A nanobody against a grass stress-response A/B barrel protein

The starting design was a nanobody that sat against a helical stretch and neighbouring strands of its target, a stress-response A/B barrel domain-containing protein from Poaceae. Every structure described here, and every rise, fall or lack of change in affinity, was estimated by computation rather than measured.

Target sequence: MAPRSIALALRSSLQSHSECGMGEVKHLCLVKFKEGVVVEDVLKGMADLAAQMDMVKSFEWGQDVLNQEMLTQGFTHVFSLTFASADDLTAYVSHEKHAAFAATFMAALEKVVVIDFPVAIAKPPPQA

Starting nanobody: QVQLQESGGGLVQAGGSLRLSCTTSGFTDSAYIMSWFRQAPGEEREFVGAIMSPGGLTDYADSVKGRFTISRDNAKNTFYLQMNSLKTEDTAVYYCAARKHIFLPPRDEKNYDYWGQGTQVTVSS

Backbone model:
């Protein structure tokens, strides 16, 4: 009884976050660029798009540093955007400027994984 | 303007195969999603499958996985739905749909801006 009830409650909570647009949502992209791509140009284009879009609370990116290829599965870079809600994320990906950039972005990629998720905190920050 | 036209529908026996085509015109965007939906009489329209351009990434409804395949021919501006191992429950009008916002979920029909008129597929037992 208890194990099943806990699992069901967790799934319902996660679904509720995505359906209601409550709480911050992250848009996470893992990528590997095609050979010959000038990666700096793509990174600048993403940053310029994010700066133009008020619904984007933050944008950060990075390159893998450990080179544990068994775990990275060949991905080399990550992009993370944060939105105040699922509605803001939807507005972002539905925007005409995003559509224009998405074409350039996707054409530069050998592969990509995109995950959009409401933030759930299992360990609260330590009290200062 | 963007126009989509389906063809290739018809009557086929259960277990048979059929290939549908969706010819596109007026589409100038370099990134888009093309999808197939279907509607049986008295039923809601349901998602069948989608393909993204560029990259060719695909998504399929569980009911058709392993039996249906979406592909494209860029030279002919045409997308295909290859339907194998057809069942009587596959009987429906099949619609081609398109949109340019590639990050929106492919299964929600409300997110598609352009629709063909449909082609009838009838699977007899």
């Amino acid at each position: 009884m208890a194990p099943r009830s806990i699992a069901l409650a967790l799934r319902s909570s996660l679904q509720s976050h995505s359906e209601c647009g409550m709480g911050e949502v992250k848009h996470l992209c893992l990528v590997k660029f095609k050979e010959g791509v000038v990666v700096e140009d793509v990174l600048k284009g993403m940053a310029d798009l994010a700066a133009q879009m008020d619904m984007v609370k933050s944008f950060e990116w990075g390159q893998d540093v450990l080179n544990q290829e068994m775990l990275t599965q060949g991905f080399t870079h990550v992009f993370s955007l944060t939105f105040a809600s699922a509605d803001d994320l939807t507005a972002y990906v539905s925007h005409e400027k995003h559509a224009a950039f998405a074409a350039t972005f996707m054409a530069a990629l050998e592969k990509v994984v995109v995950i959009d998720f409401p933030v759930a905190i299992a360990k609260p920050p330590p009290q200062a | 303007q963007v126009q989509l036209q389906e063809s290739g529908g018809g009557l086929v026996q259960a277990g048979g195969s059929l290939r549908l085509s969706c010819t596109t015109s007026g589409f100038t965007d370099s990134a888009y999603i093309m999808s197939w939906f279907r509607q049986a009489p008295g039923e809601e329209r349901e998602f069948v499958g989608a393909i993204m351009s560029p990259g060719g990434l695909t998504d399929y409804a569980d009911s058709v996985k392993g039996r249906f395949t979406i592909s494209r021919d860029n030279a002919k501006n045409t997308f295909y739905l290859q339907m194998n191992s057809l069942k009587t429950e596959d009987t429906a009008v099949y619609y081609c749909a398109a949109r340019k916002h590639i990050f929106l979920p492919p299964r929600d029909e409300k997110n598609y801006d352009y629709w063909g008129q449909g082609t009838q597929v009838t699977v007899s037992s």

Residues are numbered sequentially along each chain, not by an antibody scheme. CDR3 supplied most of the interface. Its Phe103 lay among target His27, Val93, His98, Ala102 and Val114, flanked by Ile102 against target Ala102 and Met106, and Leu104 against target Val93. Binder His101 rested on target Ser94 and hydrogen-bonded to its backbone, while binder Lys100 formed a salt bridge with target Glu96. Ala31 of CDR1 met target Ala103, and Pro54 of CDR2 met target Met106.

1. With alanine in place of binder Pro54 and methionine in place of Phe103, predicted affinity decreased sharply from the start. The proline had rested on target Met106, and the phenylalanine had reached both helix and strand residues. The variant could not be placed reliably on the target. A flexible methionine may fill that recess less well than a flat ring, though the two effects could not be separated.

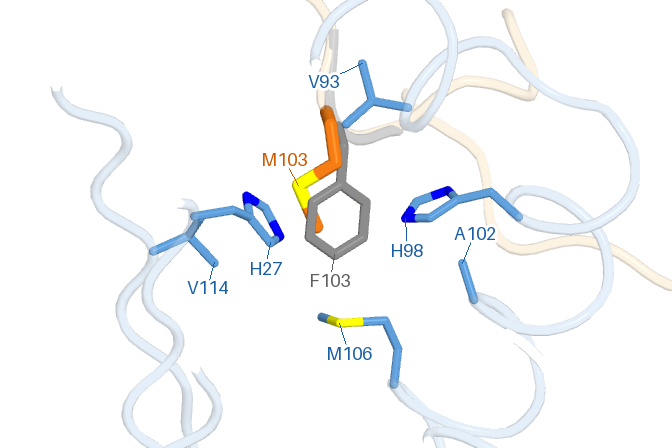
Methionine in place of binder Phe103, with the old side chain gray, the new one orange, and target residues including His27, Val93 and Val114 blue. Dashes in these pictures mark polar contacts in a single prediction; the description keeps to bonds found in a majority of the models.

2. Tyrosine in place of binder Ser30 and phenylalanine in place of Ile102 decreased predicted affinity. The serine had only grazed target Ala103, whereas the isoleucine had fitted against target Ala102 and Met106. Both replacements added bulk near the helix, so crowding was plausible, but no dependable model of the complex emerged to show it.

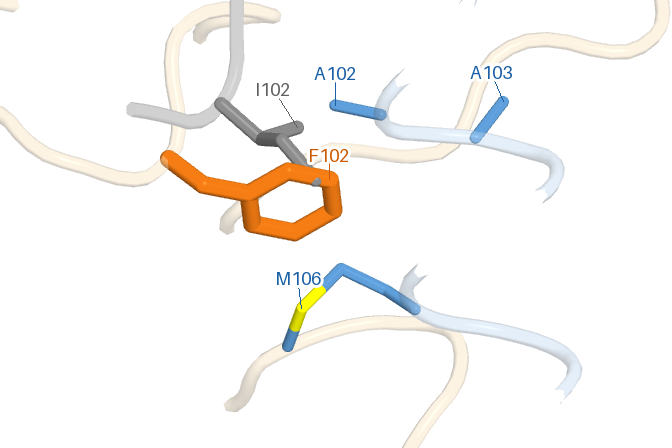
Phenylalanine in place of binder Ile102, beside target Ala102, Ala103 and Met106.

3. Threonine in place of binder Ser30, together with serine in place of Phe103, brought a large decrease in predicted affinity. The first was a conservative change at the rim, while the second removed the ring that had reached target His27 and Val114. The new contacts were uncertain, but the lost nonpolar surface seemed the likelier cause.

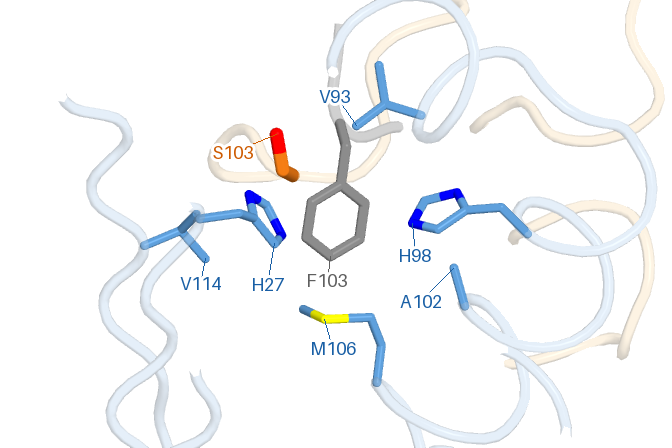
Serine in place of binder Phe103, with target His27, Val93, His98 and Val114.

4. The next variant had glycine in place of binder Pro54 and phenylalanine in place of His101, and its predicted affinity decreased. It had no well-defined position on the target. A phenylalanine side chain cannot reproduce the histidine's hydrogen bond to target Ser94, and glycine offers target Met106 no side chain and may loosen CDR2. Either could have mattered.

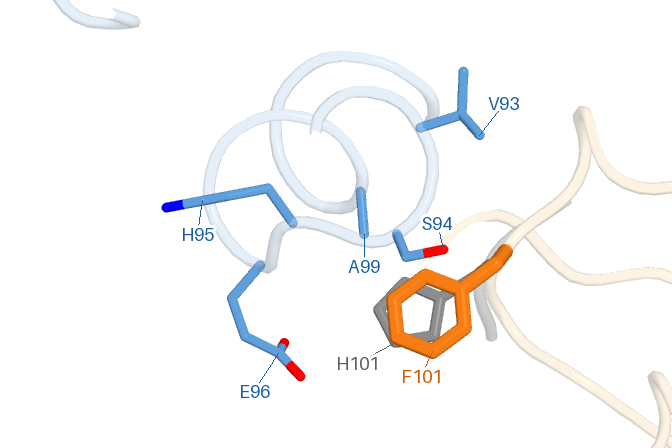
Phenylalanine in place of binder His101, near target Ser94, His95 and Glu96.

5. Tyrosine in place of binder His101 and isoleucine in place of Phe103 decreased predicted affinity greatly, leaving the start as the running best. Both the hydrogen-bond partner of target Ser94 and the central ring had changed, and the resulting interface was unresolved. Isoleucine is hydrophobic, but its shorter, branched shape may not reach the target's strands.

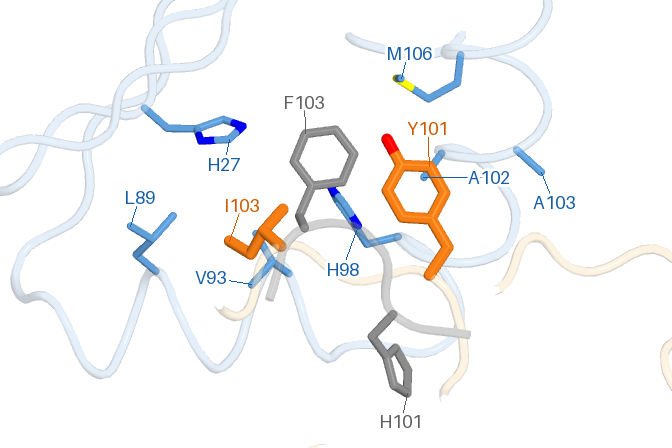
Isoleucine in place of binder Phe103 and tyrosine in place of His101, overlaid on the earlier design's pose near target His27, Val93 and His98.

6. With aspartate in place of binder Ser30 and valine in place of Pro54, predicted affinity increased, and this variant became the running best. The valine kept the proline's contact with target Met106 and added target Ala107. The aspartate brushed target Ala99 and Ala100 as well as Ala103. Broader nonpolar packing by valine was a reasonable explanation, although neither replacement was tested alone.

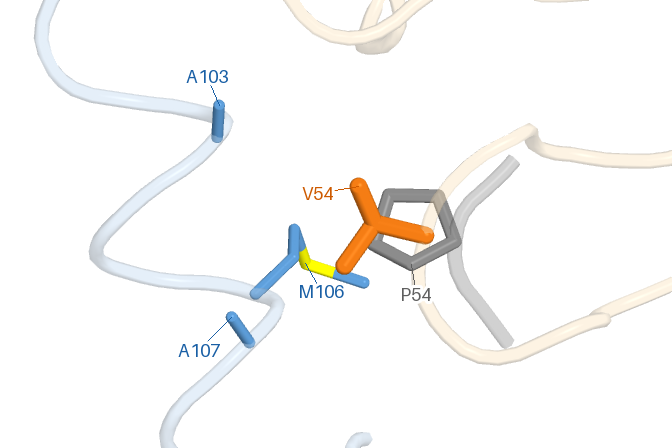
Valine in place of binder Pro54, with target Ala103, Met106 and Ala107.

7. On that background, asparagine in place of binder Asp30, methionine in place of both Lys100 and Leu104, and alanine in place of His101 decreased predicted affinity. Binder Asn30 now lay against target Ala99, and binder Met104 reached target Thr90 as well as Val93. However, binder Met100 only skimmed target Ala99, with the salt bridge gone, and binder Ala101 touched target Ser94 without the hydrogen bond. The added packing apparently did not repay those polar losses.

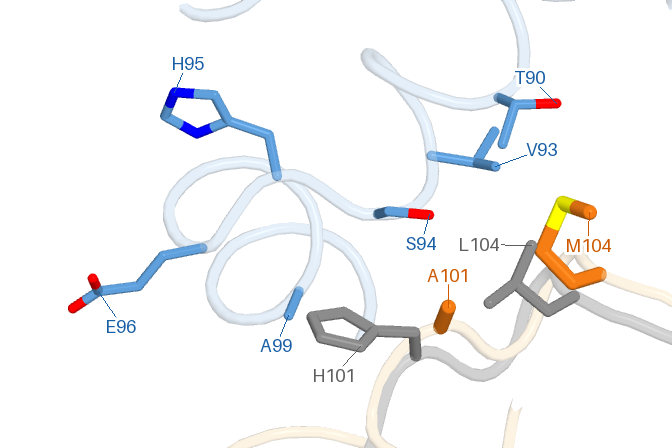
Alanine in place of binder His101 and methionine in place of Leu104, with target Thr90, Val93, Ser94 and Glu96.

8. Alanine in place of binder Asp29, leucine in place of both Ala31 and Ile102, and glutamate in place of Lys100 produced a steep decrease in predicted affinity. No trustworthy arrangement was found. Glutamate would put a negative charge where lysine had paired with target Glu96, and the leucines might fit poorly at the former contacts with target Ala103 and Ala102.

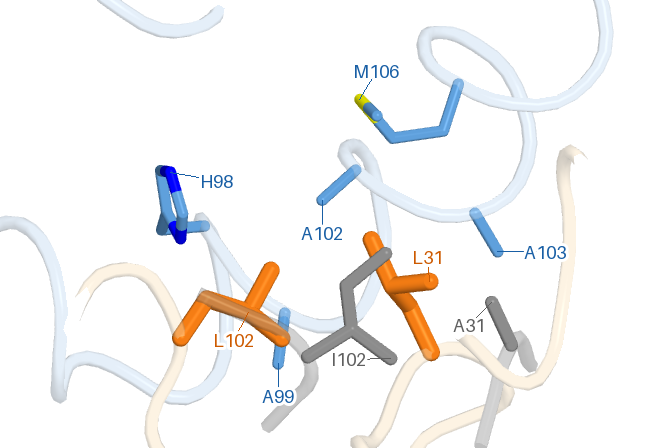
Leucine in place of binder Ala31 and Ile102, near target Ala99, Ala102 and Ala103.

9. With alanine in place of binder His101 and glutamine in place of Phe103, predicted affinity decreased sharply. In the running best, the ring contacted target His27, Val93, His98, Phe105, Met106 and Val114. The variant's contacts could not be assigned, but a polar amide probably suited those largely nonpolar surroundings badly, and alanine also removed the side chain bonded to target Ser94.

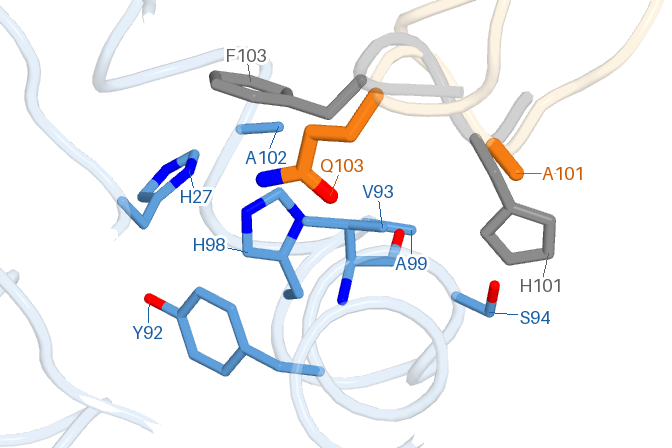
Glutamine in place of binder Phe103 and alanine in place of His101, overlaid on the earlier design's pose with target His27, Val93, Ser94 and His98.

10. This variant combined phenylalanine in place of binder Asp29, asparagine in place of Arg99, tryptophan in place of Ile102 and arginine in place of Pro105. Predicted affinity decreased greatly, and the binding geometry became uncertain. Tryptophan may have been too large for the isoleucine's seat on target Ala102. Binder Arg99 and Pro105 had made no steady target contact, though losing the proline could have reshaped CDR3.

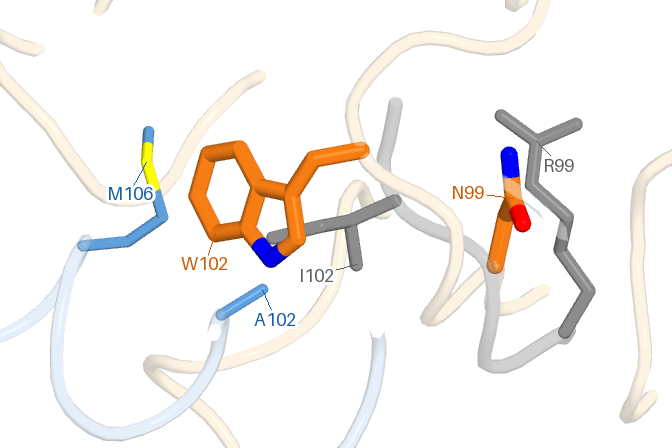
Tryptophan in place of binder Ile102 and asparagine in place of Arg99, with target Ala102 and Met106.

11. Alanine in place of binder Asp30 and isoleucine in place of Phe103 gave a large decrease in predicted affinity. The aspartate had touched the target helix only lightly, whereas the ring had been well surrounded. Although the variant could not be positioned with confidence, the result again suggested that hydrophobicity without the ring's shape was insufficient.

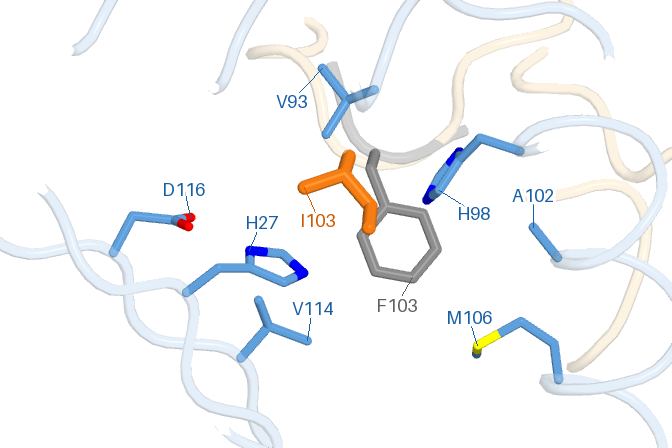
Isoleucine in place of binder Phe103, among target His27, Val93, His98 and Val114.

12. With aspartate in place of binder Leu57 and phenylalanine in place of Leu104, predicted affinity decreased steeply. The CDR2 leucine had grazed target Met106 and Val112, and the CDR3 leucine had leaned on target Val93. A charge beside a nonpolar patch or an oversized ring might each have been responsible, but there was no reliable complex to distinguish them.

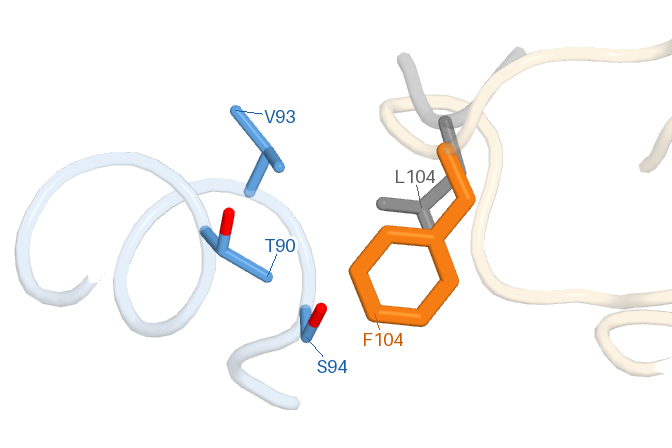
Phenylalanine in place of binder Leu104, overlaid on the earlier design's pose beside target Thr90, Val93 and Ser94.

13. Phenylalanine in place of binder Asp29, with leucine in place of each of Met34, Gly55 and Arg99, increased predicted affinity, and all four entered the running best. Binder Leu55 settled against target Met106, where glycine had made no lasting contact. The other three new side chains had no steady target partner. Elsewhere, binder Lys100 gained packing against target Ala99, while binder Ala31 eased away from target Ala103. Better cover of the methionine was the most visible explanation, but indirect effects of the other replacements remained possible.

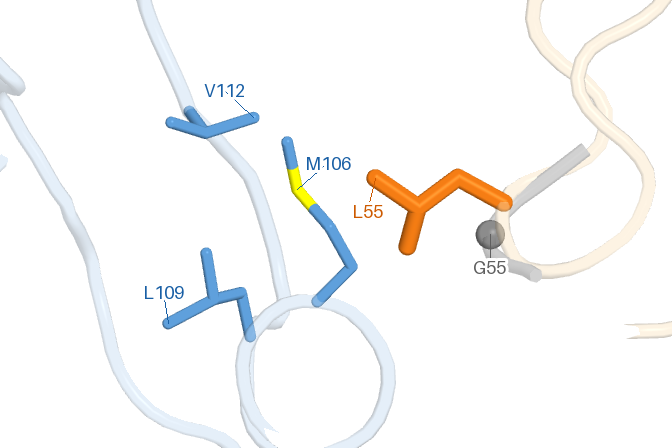
Leucine in place of binder Gly55, with target Met106, Leu109 and Val112.

14. Leucine in place of binder Ala31, proline in place of Met52, phenylalanine in place of Leu55 and arginine in place of Lys100 decreased predicted affinity greatly. No convincing placement remained. Binder Met52 had brushed target Met106 and binder Leu55 had pressed against it, so a proline kink or a larger ring may have disturbed that patch. Leucine could also have crowded target Ala103, and arginine kept the charge facing target Glu96 but changed its geometry.

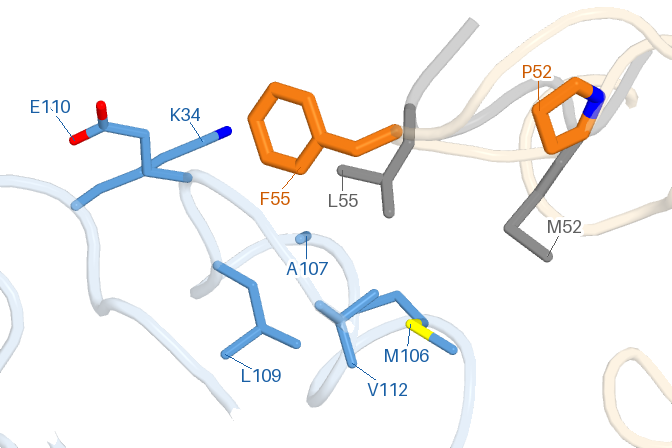
Phenylalanine in place of binder Leu55 and proline in place of Met52, overlaid on the earlier design's pose near target Met106, Leu109 and Glu110.

15. With threonine in place of both binder Ser53 and Arg107, predicted affinity increased, and both were kept. Neither position, in CDR2 and CDR3 respectively, held a steady target contact before or after, so direct contacts did not explain the gain. Binder Phe29 now lay against target Ala99 and Ala100, and binder Asp30 against target Ala103, while binder Lys100 lost its packing with target Ala99. The loops may have settled differently.

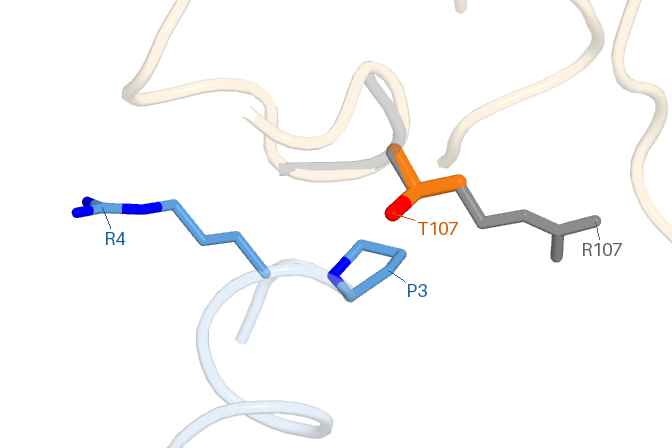
Threonine in place of binder Arg107, with the old binder overlaid on the new pose and target Pro3 and Arg4 drawn.

That last variant was the best overall, with a large increase in predicted affinity over the start. It carried the binder replacements Phe29, Asp30, Leu34, Thr53, Val54, Leu55, Leu99 and Thr107.

Final nanobody: QVQLQESGGGLVQAGGSLRLSCTTSGFTFDAYILSWFRQAPGEEREFVGAIMTVLGLTDYADSVKGRFTISRDNAKNTFYLQMNSLKTEDTAVYYCAALKHIFLPPTDEKNYDYWGQGTQVTVSS

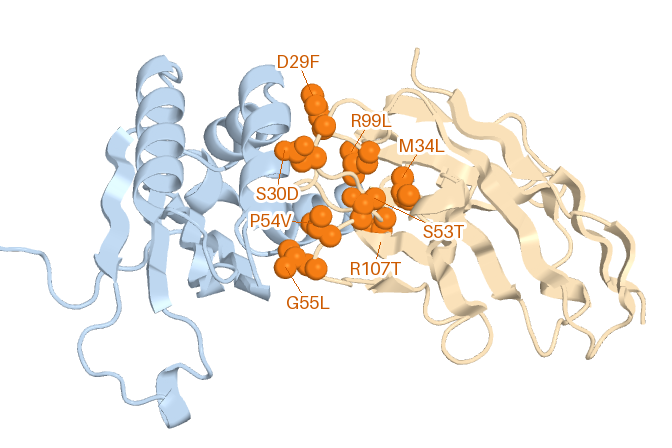
The whole final complex, with the target pale blue, the binder pale orange and side chains that differ from the start as orange spheres.

The final interface was modelled with confidence and retained the original CDR3 core. Binder Phe29 covered target Ala99, Ala100 and Ala103, and binder Asp30 hydrogen-bonded to target Thr104. Binder Met52, Val54 and Leu55 gathered around target Met106, with the leucine extending to target Leu109 and Glu110.

For this target, the predictions favored a binder with phenylalanine at 103 between helix and strands, flanked by medium-sized aliphatic side chains at 102 and 104. They favored lysine at binder position 100 for target Glu96, and histidine at 101 for the backbone of target Ser94. Around that core, they preferred valine and leucine at binder positions 54 and 55 beside target Met106, with phenylalanine and aspartate at 29 and 30 along the target's alanine-rich helix. Because replacements always came in groups, these assignments remain inferences. The changes to avoid, by the same predictions, were removing the central ring, putting aromatic bulk beside it, giving up the two polar anchors, and bringing a negative charge to binder position 57 near target Met106.